Interviewer: The target is chaperone modulatory protein CbpM from Desulfocapsaceae.

Target sequence: MKEKETGVVLDDNVSYDLKELCKVCKVKDDLVFDMINEGMLTPLGDSPKSWKFSATSIKKIQVAVRLQEDLGVNLPGAALALDLMEELEILRAKIGGERE

Starting minibinder: SDEDDEESPEDVVALVESGESEEYRILVEAFKLPLEEQAKVLKERFKEAGVSLEKIRRMRRALKYLAKASSPESRRRLKQHIRVLKEVLQ

Predicted structure:
């Protein structure tokens, strides 16, 4: 029995295709491809035309763009920052309960 | 000394979360200036905005943490920012 990766629920009302994602974030698809290659984004779907991204992808792109343009942090450094944010959220949930 | 508190992941997260703050805007705008002007402008504007030394130190620690994980090209630029903030804190 194999675990399913595809078919994880991304409601169409809250998901974005590649074109919509780039438009909302005001970025070229080059950046999105690079972020996928760095493991920063993981779309559902087999090809760029079928990719679906969650709203979390918008936040990740905005952070990466901000770090690169404002501070000169490249994508590997931005990937670290995103990993640290996620890790800290997980640790906060384990230690102090859900919120505050 | 260089400081002080060792940089931590929390410093990086705080920097990212502060992206809409006045102190972050001051920092980014100053970094666009010629290098020799940056520390003077930062000192003046952080003081005018009431930005505490502790916030400035935290931003500097965040940049130090990011520099450790960055490529050589990015690290060089981040080291410049880190050095400017050291001058601001003096």
């Amino acid at each position: 029995m194999k675990e399913k990766e595809t078919g994880v629920v991304l409601d169409d009302n809250v998901s974005y295709d590649l074109k919509e994602l780039c438009k909302v974030c005001k970025v070229k698809d080059d950046l999105v491809f690079d972020m996928i290659n760095e493991g920063m984004l993981t779309p559902l779907g087999d090809s760029p035309k079928s990719w679906k991204f969650s709203a979390t992808s918008i936040k990740k792109i905005q952070v990466a763009v901000r770090l690169q343009e404002d501070l000169g942090v490249n994508l590997p450094g931005a990937a670290l920052a995103l990993d640290l944010m996620e890790e800290l959220e997980i640790l906060r949930a384990k230690i102090g309960g859900e919120r505050e | 000394s260089d400081e002080d508190d060792e940089e931590s992941p929390e410093d990086v997260v705080a920097l990212v979360e502060s992206g809409e703050s006045e102190e972050y805007r001051i920092l980014v705008e100053a970094f666009k200036l010629p290098l020799e002007e940056q520390a003077k402008v930062l000192k003046e504007r952080f003081k005018e905005a009431g930005v505490s030394l502790e916030k400035i130190r935290r931003m500097r620690r965040a940049l130090k943490y990011l520099a450790k994980a960055s490529s050589p090209e990015s690290r060089r630029r981040l080291k410049q920012h880190i050095r400017v903030l050291k001058e601001v804190l003096q």

All structures and outcomes here are computed predictions, not measurements.

If we introduce H81K, should we expect the binder to improve?

Designer: No, expect no meaningful change. In binder helix 5, His81 only grazes target Leu71. Lysine packs against it, but binder Arg77 loses its packing on target Gly72, perhaps cancelling the gain. The starting design remains our template.

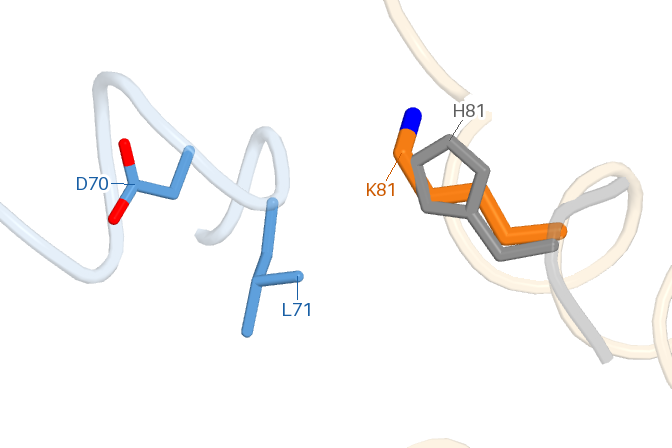
H81K beside target Asp70 and Leu71, with the old side chain gray, the new one orange and target residues blue. Only one of the repeated predictions is pictured each time, with dashes for its possible hydrogen bonds; only those that persist from model to model count as bonds in the text.

Interviewer: Say whether S70F raises predicted binding.

Designer: It doesn't; it lowers it. The binder's loop residue Ser70 brushes target Asn74 and Gly77. Phenylalanine may be too bulky there, but this candidate cannot be placed reliably, so that is a guess.

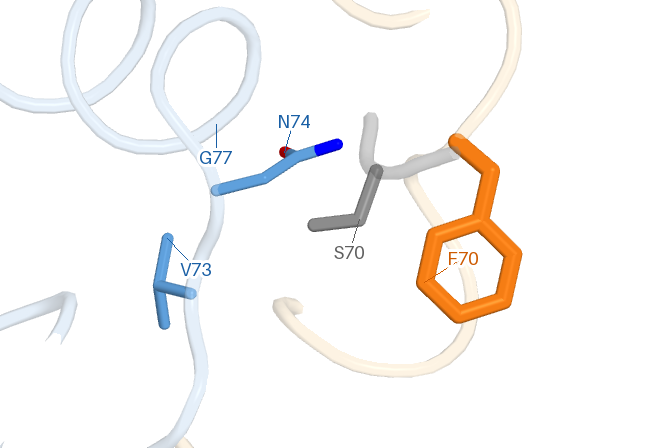
S70F overlaid on the template's pose, near target Val73, Asn74 and Gly77.

Interviewer: Is the V16P candidate predicted to outperform the template?

Designer: No, it underperforms. Val16 in binder helix 1 nestles against target Val63, Leu67 and Met85, and its backbone hydrogen-bonds to Arg66. Proline plausibly distorts the helix, though the resulting pose is too uncertain to interpret.

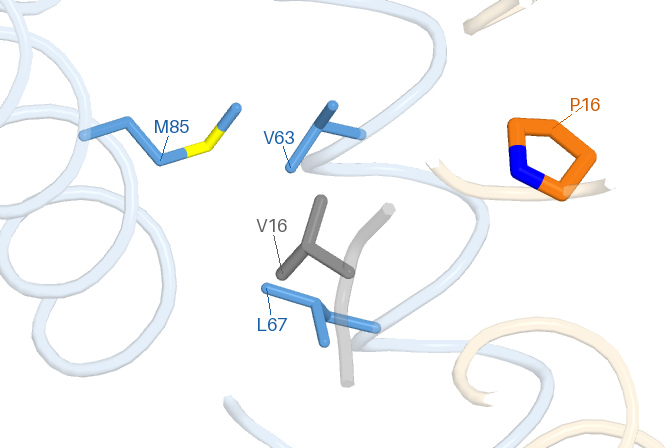
V16P overlaid on the template's pose, near target Val63, Leu67 and Met85.

Interviewer: I wonder whether G19M weakens predicted binding.

Designer: It is predicted to be far stronger, in fact. Gly19, in a binder loop, hardly reaches target Arg66. Methionine makes a backbone hydrogen bond to Arg66 and packs against both it and target Leu67, which binder Val16 gives up. The long nonpolar side chain probably covers surface that glycine cannot. This becomes the template.

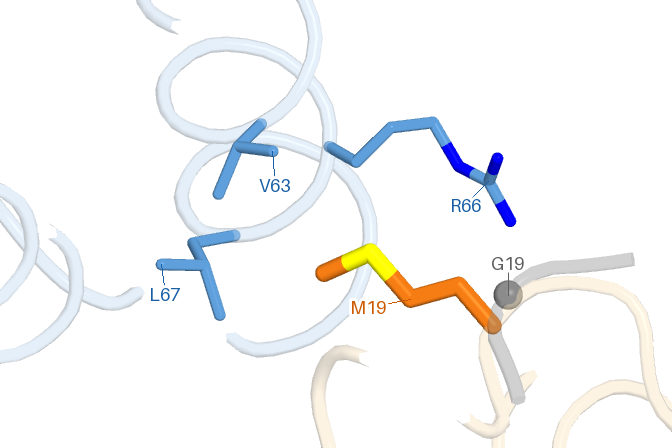
G19M beside target Val63, Arg66 and Leu67.

Interviewer: If we introduce S74Y, should we expect improvement?

Designer: No, expect a steep decline. Ser74 in binder helix 5 hydrogen-bonds to the backbone of target Gly72 and Asn74. Tyrosine lies against both but makes neither bond, presumably because its hydroxyl sits too far out.

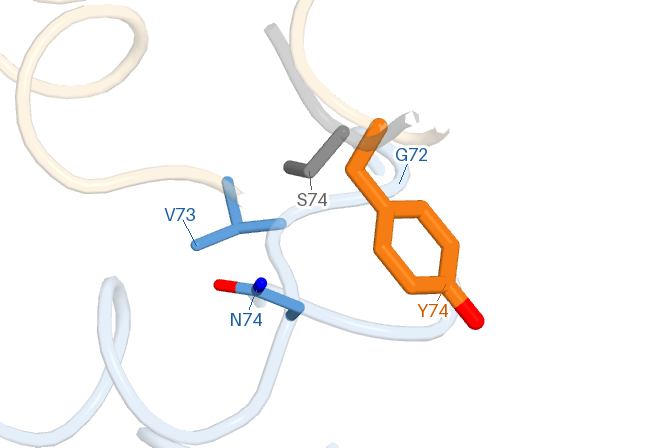
S74Y beside target Gly72, Val73 and Asn74.

Interviewer: Say whether S71V raises predicted binding.

Designer: It doesn't; it lowers it sharply. The binder's loop residue Ser71 hydrogen-bonds to target Asn74. Valine, lacking a hydroxyl, merely skims it. Binder Ala69 also loses its packing against target Leu80, suggesting that the serine helps position this whole stretch.

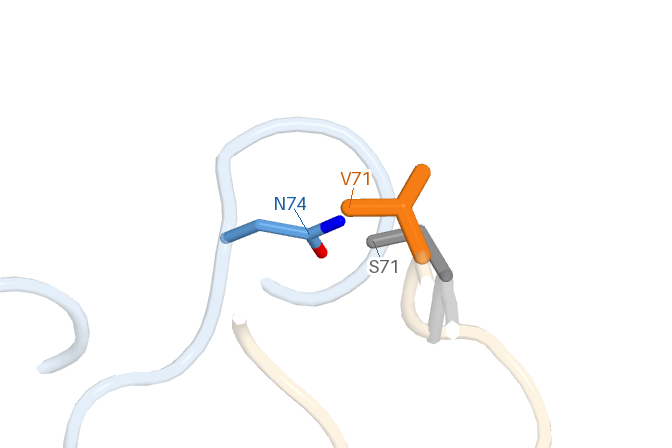
S71V beside target Asn74.

Interviewer: Is it correct that V16M with S74Y is predicted to outperform the template?

Designer: No, it falls far short. Binder Met16 keeps valine's contacts with target Val63 and Met85 and adds Leu67 and Ala81, but Tyr74 again forfeits serine's hydrogen bonds. On target Leu71, binder His81 gains packing while Phe31 loses it, and binder Ala69 comes off target Leu80. S74Y alone is very costly, so the value of V16M stays unknown.

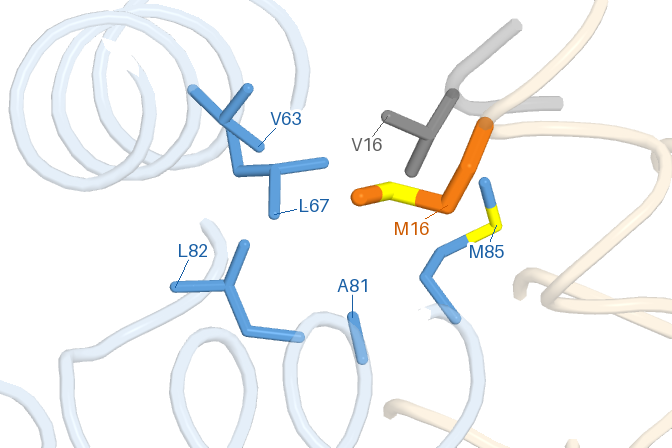
V16M beside target Val63, Leu67, Ala81 and Met85.

Interviewer: Can you tell me whether E17Q weakens predicted binding?

Designer: Not weaker, just about equivalent. Glu17 in binder helix 1 forms a salt bridge with target Arg92. Neutral glutamine instead rests on target Met85, while binder His81 gains packing on target Leu71. These changes may balance out.

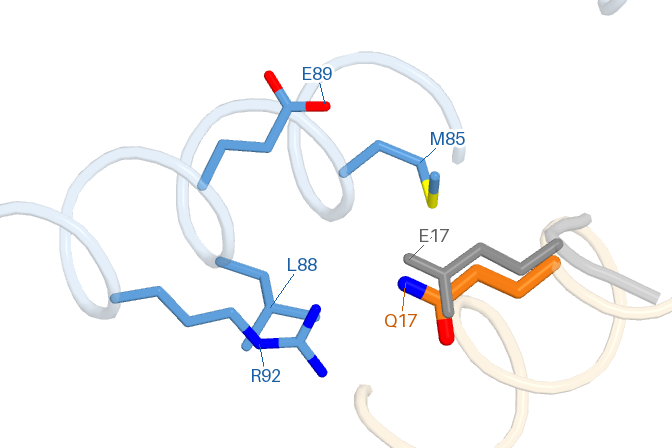
E17Q beside target Met85, Leu88, Glu89 and Arg92.

Interviewer: With R77I, should we expect the binder to improve?

Designer: Yes, improvement is expected. Arg77 in binder helix 5 grazes target Leu71, and isoleucine only brushes Leu71 and Gly72, so direct contacts explain little. Binder His81 now packs against Leu71, but that also happens with E17Q, without benefit. R77I joins the template.

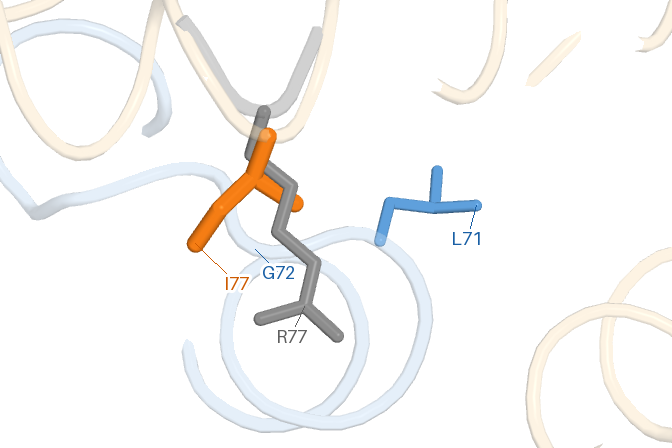
R77I beside target Leu71 and Gly72.

Interviewer: Say whether Y65I together with K79R raises predicted binding.

Designer: It does. Tyr65 in binder helix 4 leans on target Leu80 and Leu84, whereas isoleucine scarcely meets Leu80. At position 79 in binder helix 5, neither lysine nor arginine touches the target consistently. The contacts don't explain the gain, and neither edit can be credited alone. Both carry forward.

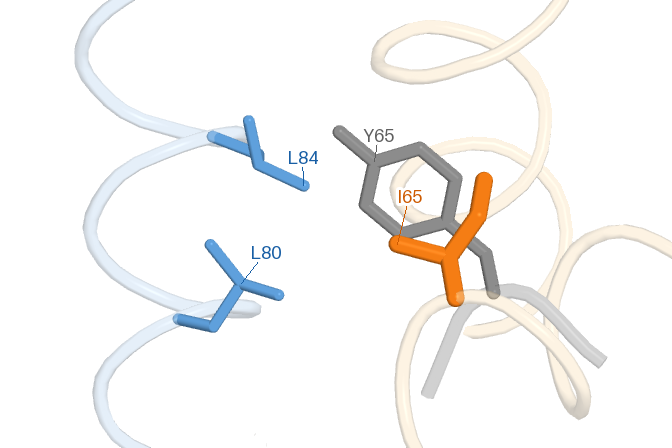
Y65I beside target Leu80 and Leu84.

Interviewer: Is the Y24L candidate expected to outperform this template?

Designer: No, it underperforms by a wide margin. Tyr24 in binder helix 2 packs against target Asp70 and hydrogen-bonds to it. Leucine has no donor for that carboxylate and contacts target Leu71 instead, while binder Met19 loses its packing on target Leu67. Tyrosine's reach and hydroxyl both seem to matter.

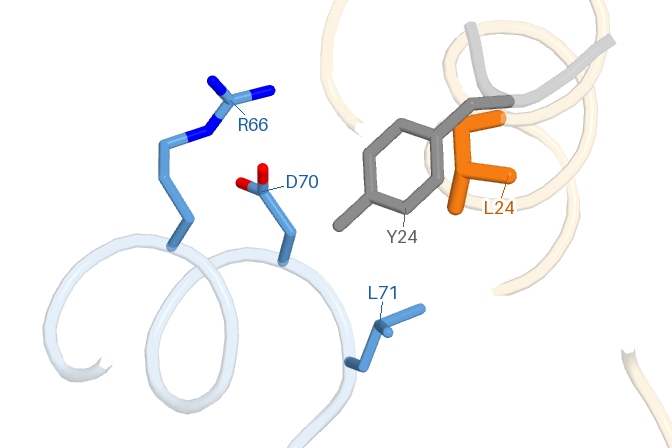
Y24L beside target Arg66, Asp70 and Leu71.

Interviewer: I wonder whether E10R makes a weaker binder in the predictions.

Designer: No, a roughly equivalent one. Glu10 in binder helix 1 rests against target Leu88, while arginine lightly touches Leu88 and Glu100. Tolerance of a charge reversal suggests that this position contributes little.

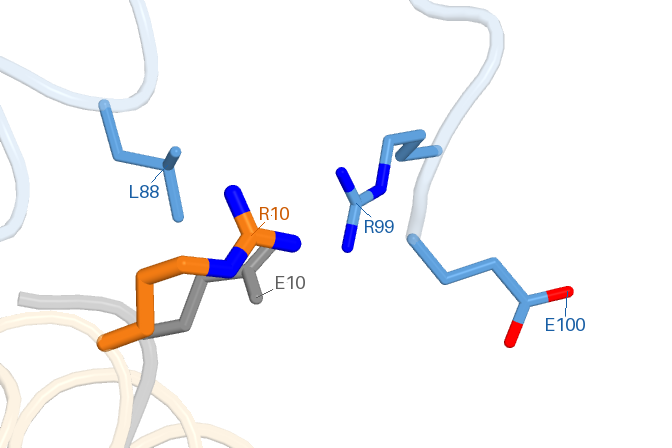
E10R beside target Leu88, Arg99 and Glu100.

Interviewer: If we introduce H81N, should we expect improvement?

Designer: No, expect a decline. In the current template, binder His81 packs against target Leu71 and hydrogen-bonds to its backbone. Asparagine keeps only a glancing contact, although binder Leu66 gains packing on target Val73. Since lysine is tolerated in the starting design, reach may be what asparagine lacks.

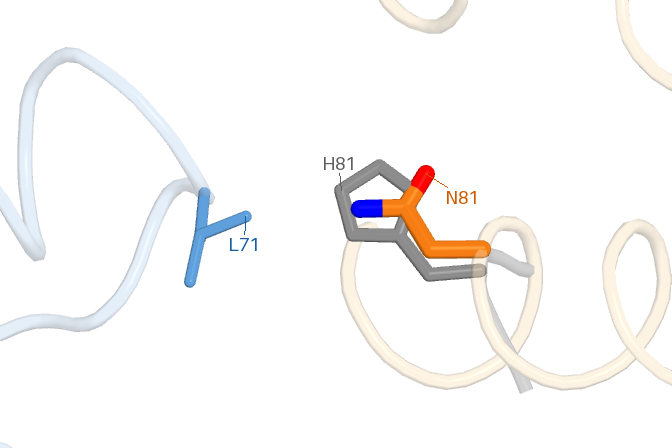
H81N beside target Leu71.

Interviewer: Say whether F31Y raises predicted binding.

Designer: It doesn't; predicted binding is flat. At this position in binder helix 2, both rings sit against target Leu71. The added hydroxyl finds no target partner and apparently does no harm. The template keeps phenylalanine.

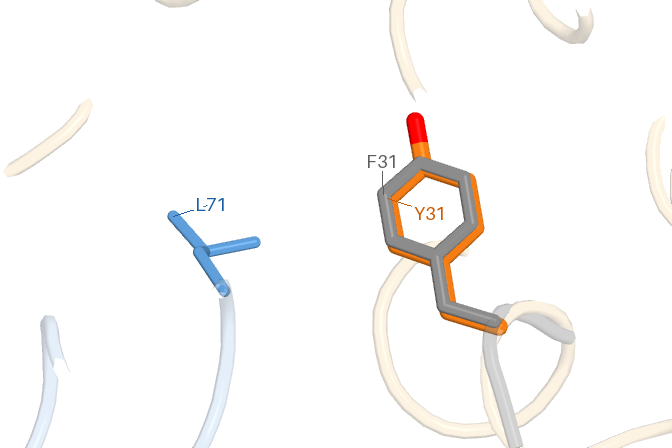
F31Y beside target Leu71.

Interviewer: Is it correct to expect L78A to outperform the template?

Designer: No, it is predicted to underperform. Leu78 in binder helix 5 covers target Val73, whereas alanine seems too short to keep that hydrophobic contact. Binder His81 also loses its hydrogen bond to target Leu71. Binder Leu66 picks up Val73, evidently without making up the loss.

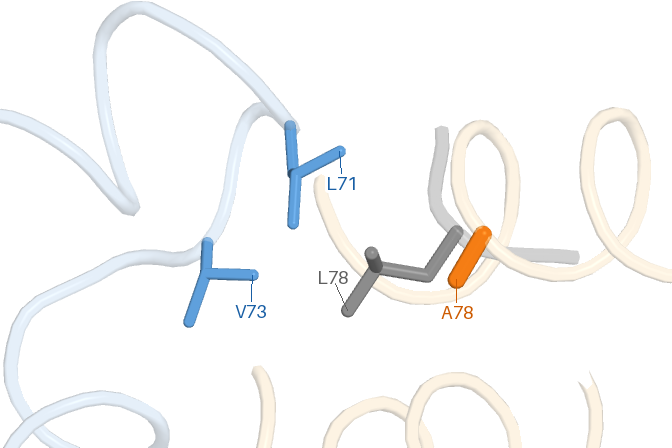
L78A beside target Leu71 and Val73.

Interviewer: Can you tell me whether S74Q weakens predicted binding?

Designer: Yes, it does. Glutamine still lies against target Asn74, but binder Ser74's hydrogen bonds to the Gly72 and Asn74 backbone disappear. Taken with tyrosine, this suggests that a polar group is not enough: the side chain must also be short.

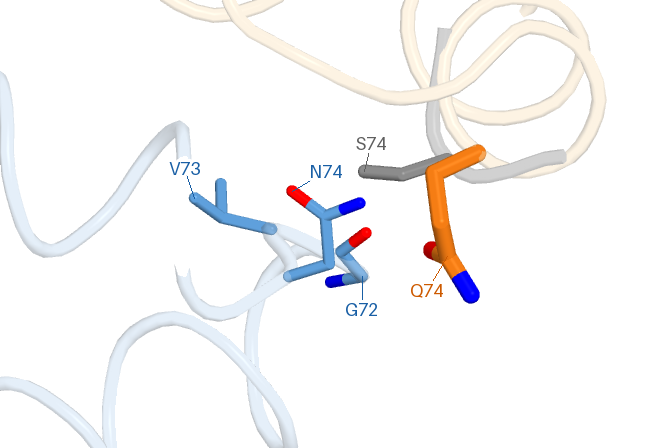
S74Q beside target Gly72, Val73 and Asn74.

Interviewer: If we introduce M19D and S71L, should we expect improvement?

Designer: No, expect a decline. Binder Asp19 keeps packing on target Arg66 and forms a salt bridge with it, but loses methionine's backbone hydrogen bond and Leu67 contact. Binder Glu20 loses its own bridge to Arg66, while binder Val16 and Tyr24 gain hydrogen bonds to that arginine, and Val16 regains target Leu67. Binder Leu71 trades serine's hydrogen bond for packing on target Asn74 and Pro76. Either edit could be responsible.

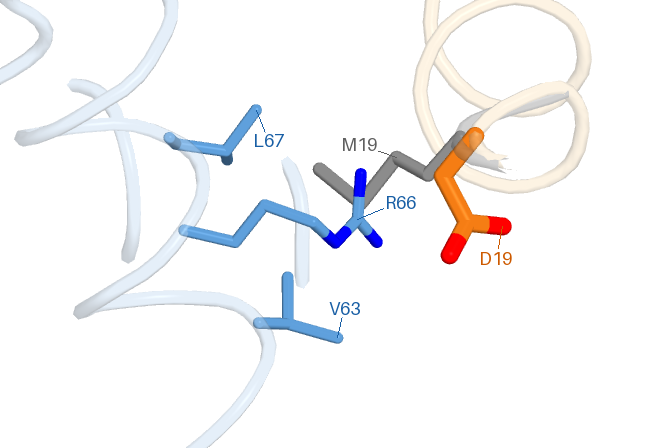
M19D beside target Val63, Arg66 and Leu67.

Interviewer: Which design comes out best overall?

Designer: The one carrying G19M, Y65I, R77I and K79R: SDEDDEESPEDVVALVESMESEEYRILVEAFKLPLEEQAKVLKERFKEAGVSLEKIRRMRRALKILAKASSPESRRILRQHIRVLKEVLQ

It is predicted to bind far better than the starting design, with a confidently modelled interface.

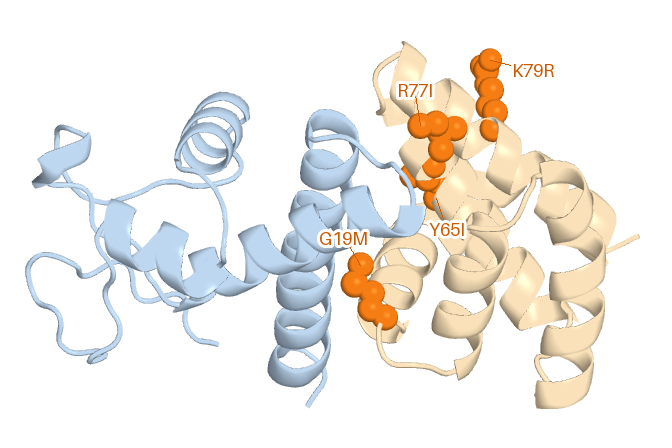
The final complex, with the target pale blue, the binder pale orange and side chains that differ from the start as orange spheres.

Interviewer: What does this target want from a binder?

Designer: The predictions favor hydrophobic cover on the target's helices, combined with precisely placed hydrogen bonds. Binder Pro9, Val12, Val13 and Val16 cover target Val63, Ala81, Leu84, Met85 and Leu88, and methionine at binder position 19 extends that cover to Arg66 and Leu67. Target Asp70 suits a tyrosine at 24, while target Leu71 accepts phenylalanine or tyrosine at 31 and prefers histidine to asparagine at 81.

Against the target's loop from Gly72 to Asn74, they favor small serines at binder positions 71 and 74 and a leucine at 78. Isoleucine at 77 and the pairing of Ile65 with Arg79 also help, for unclear reasons, while positions 10 and 17 tolerate the charge changes tried.

They argue against proline at binder position 16, phenylalanine at 70, shrinking Leu78, and above all giving up the hydrogen bonds of Tyr24, Ser71 or Ser74.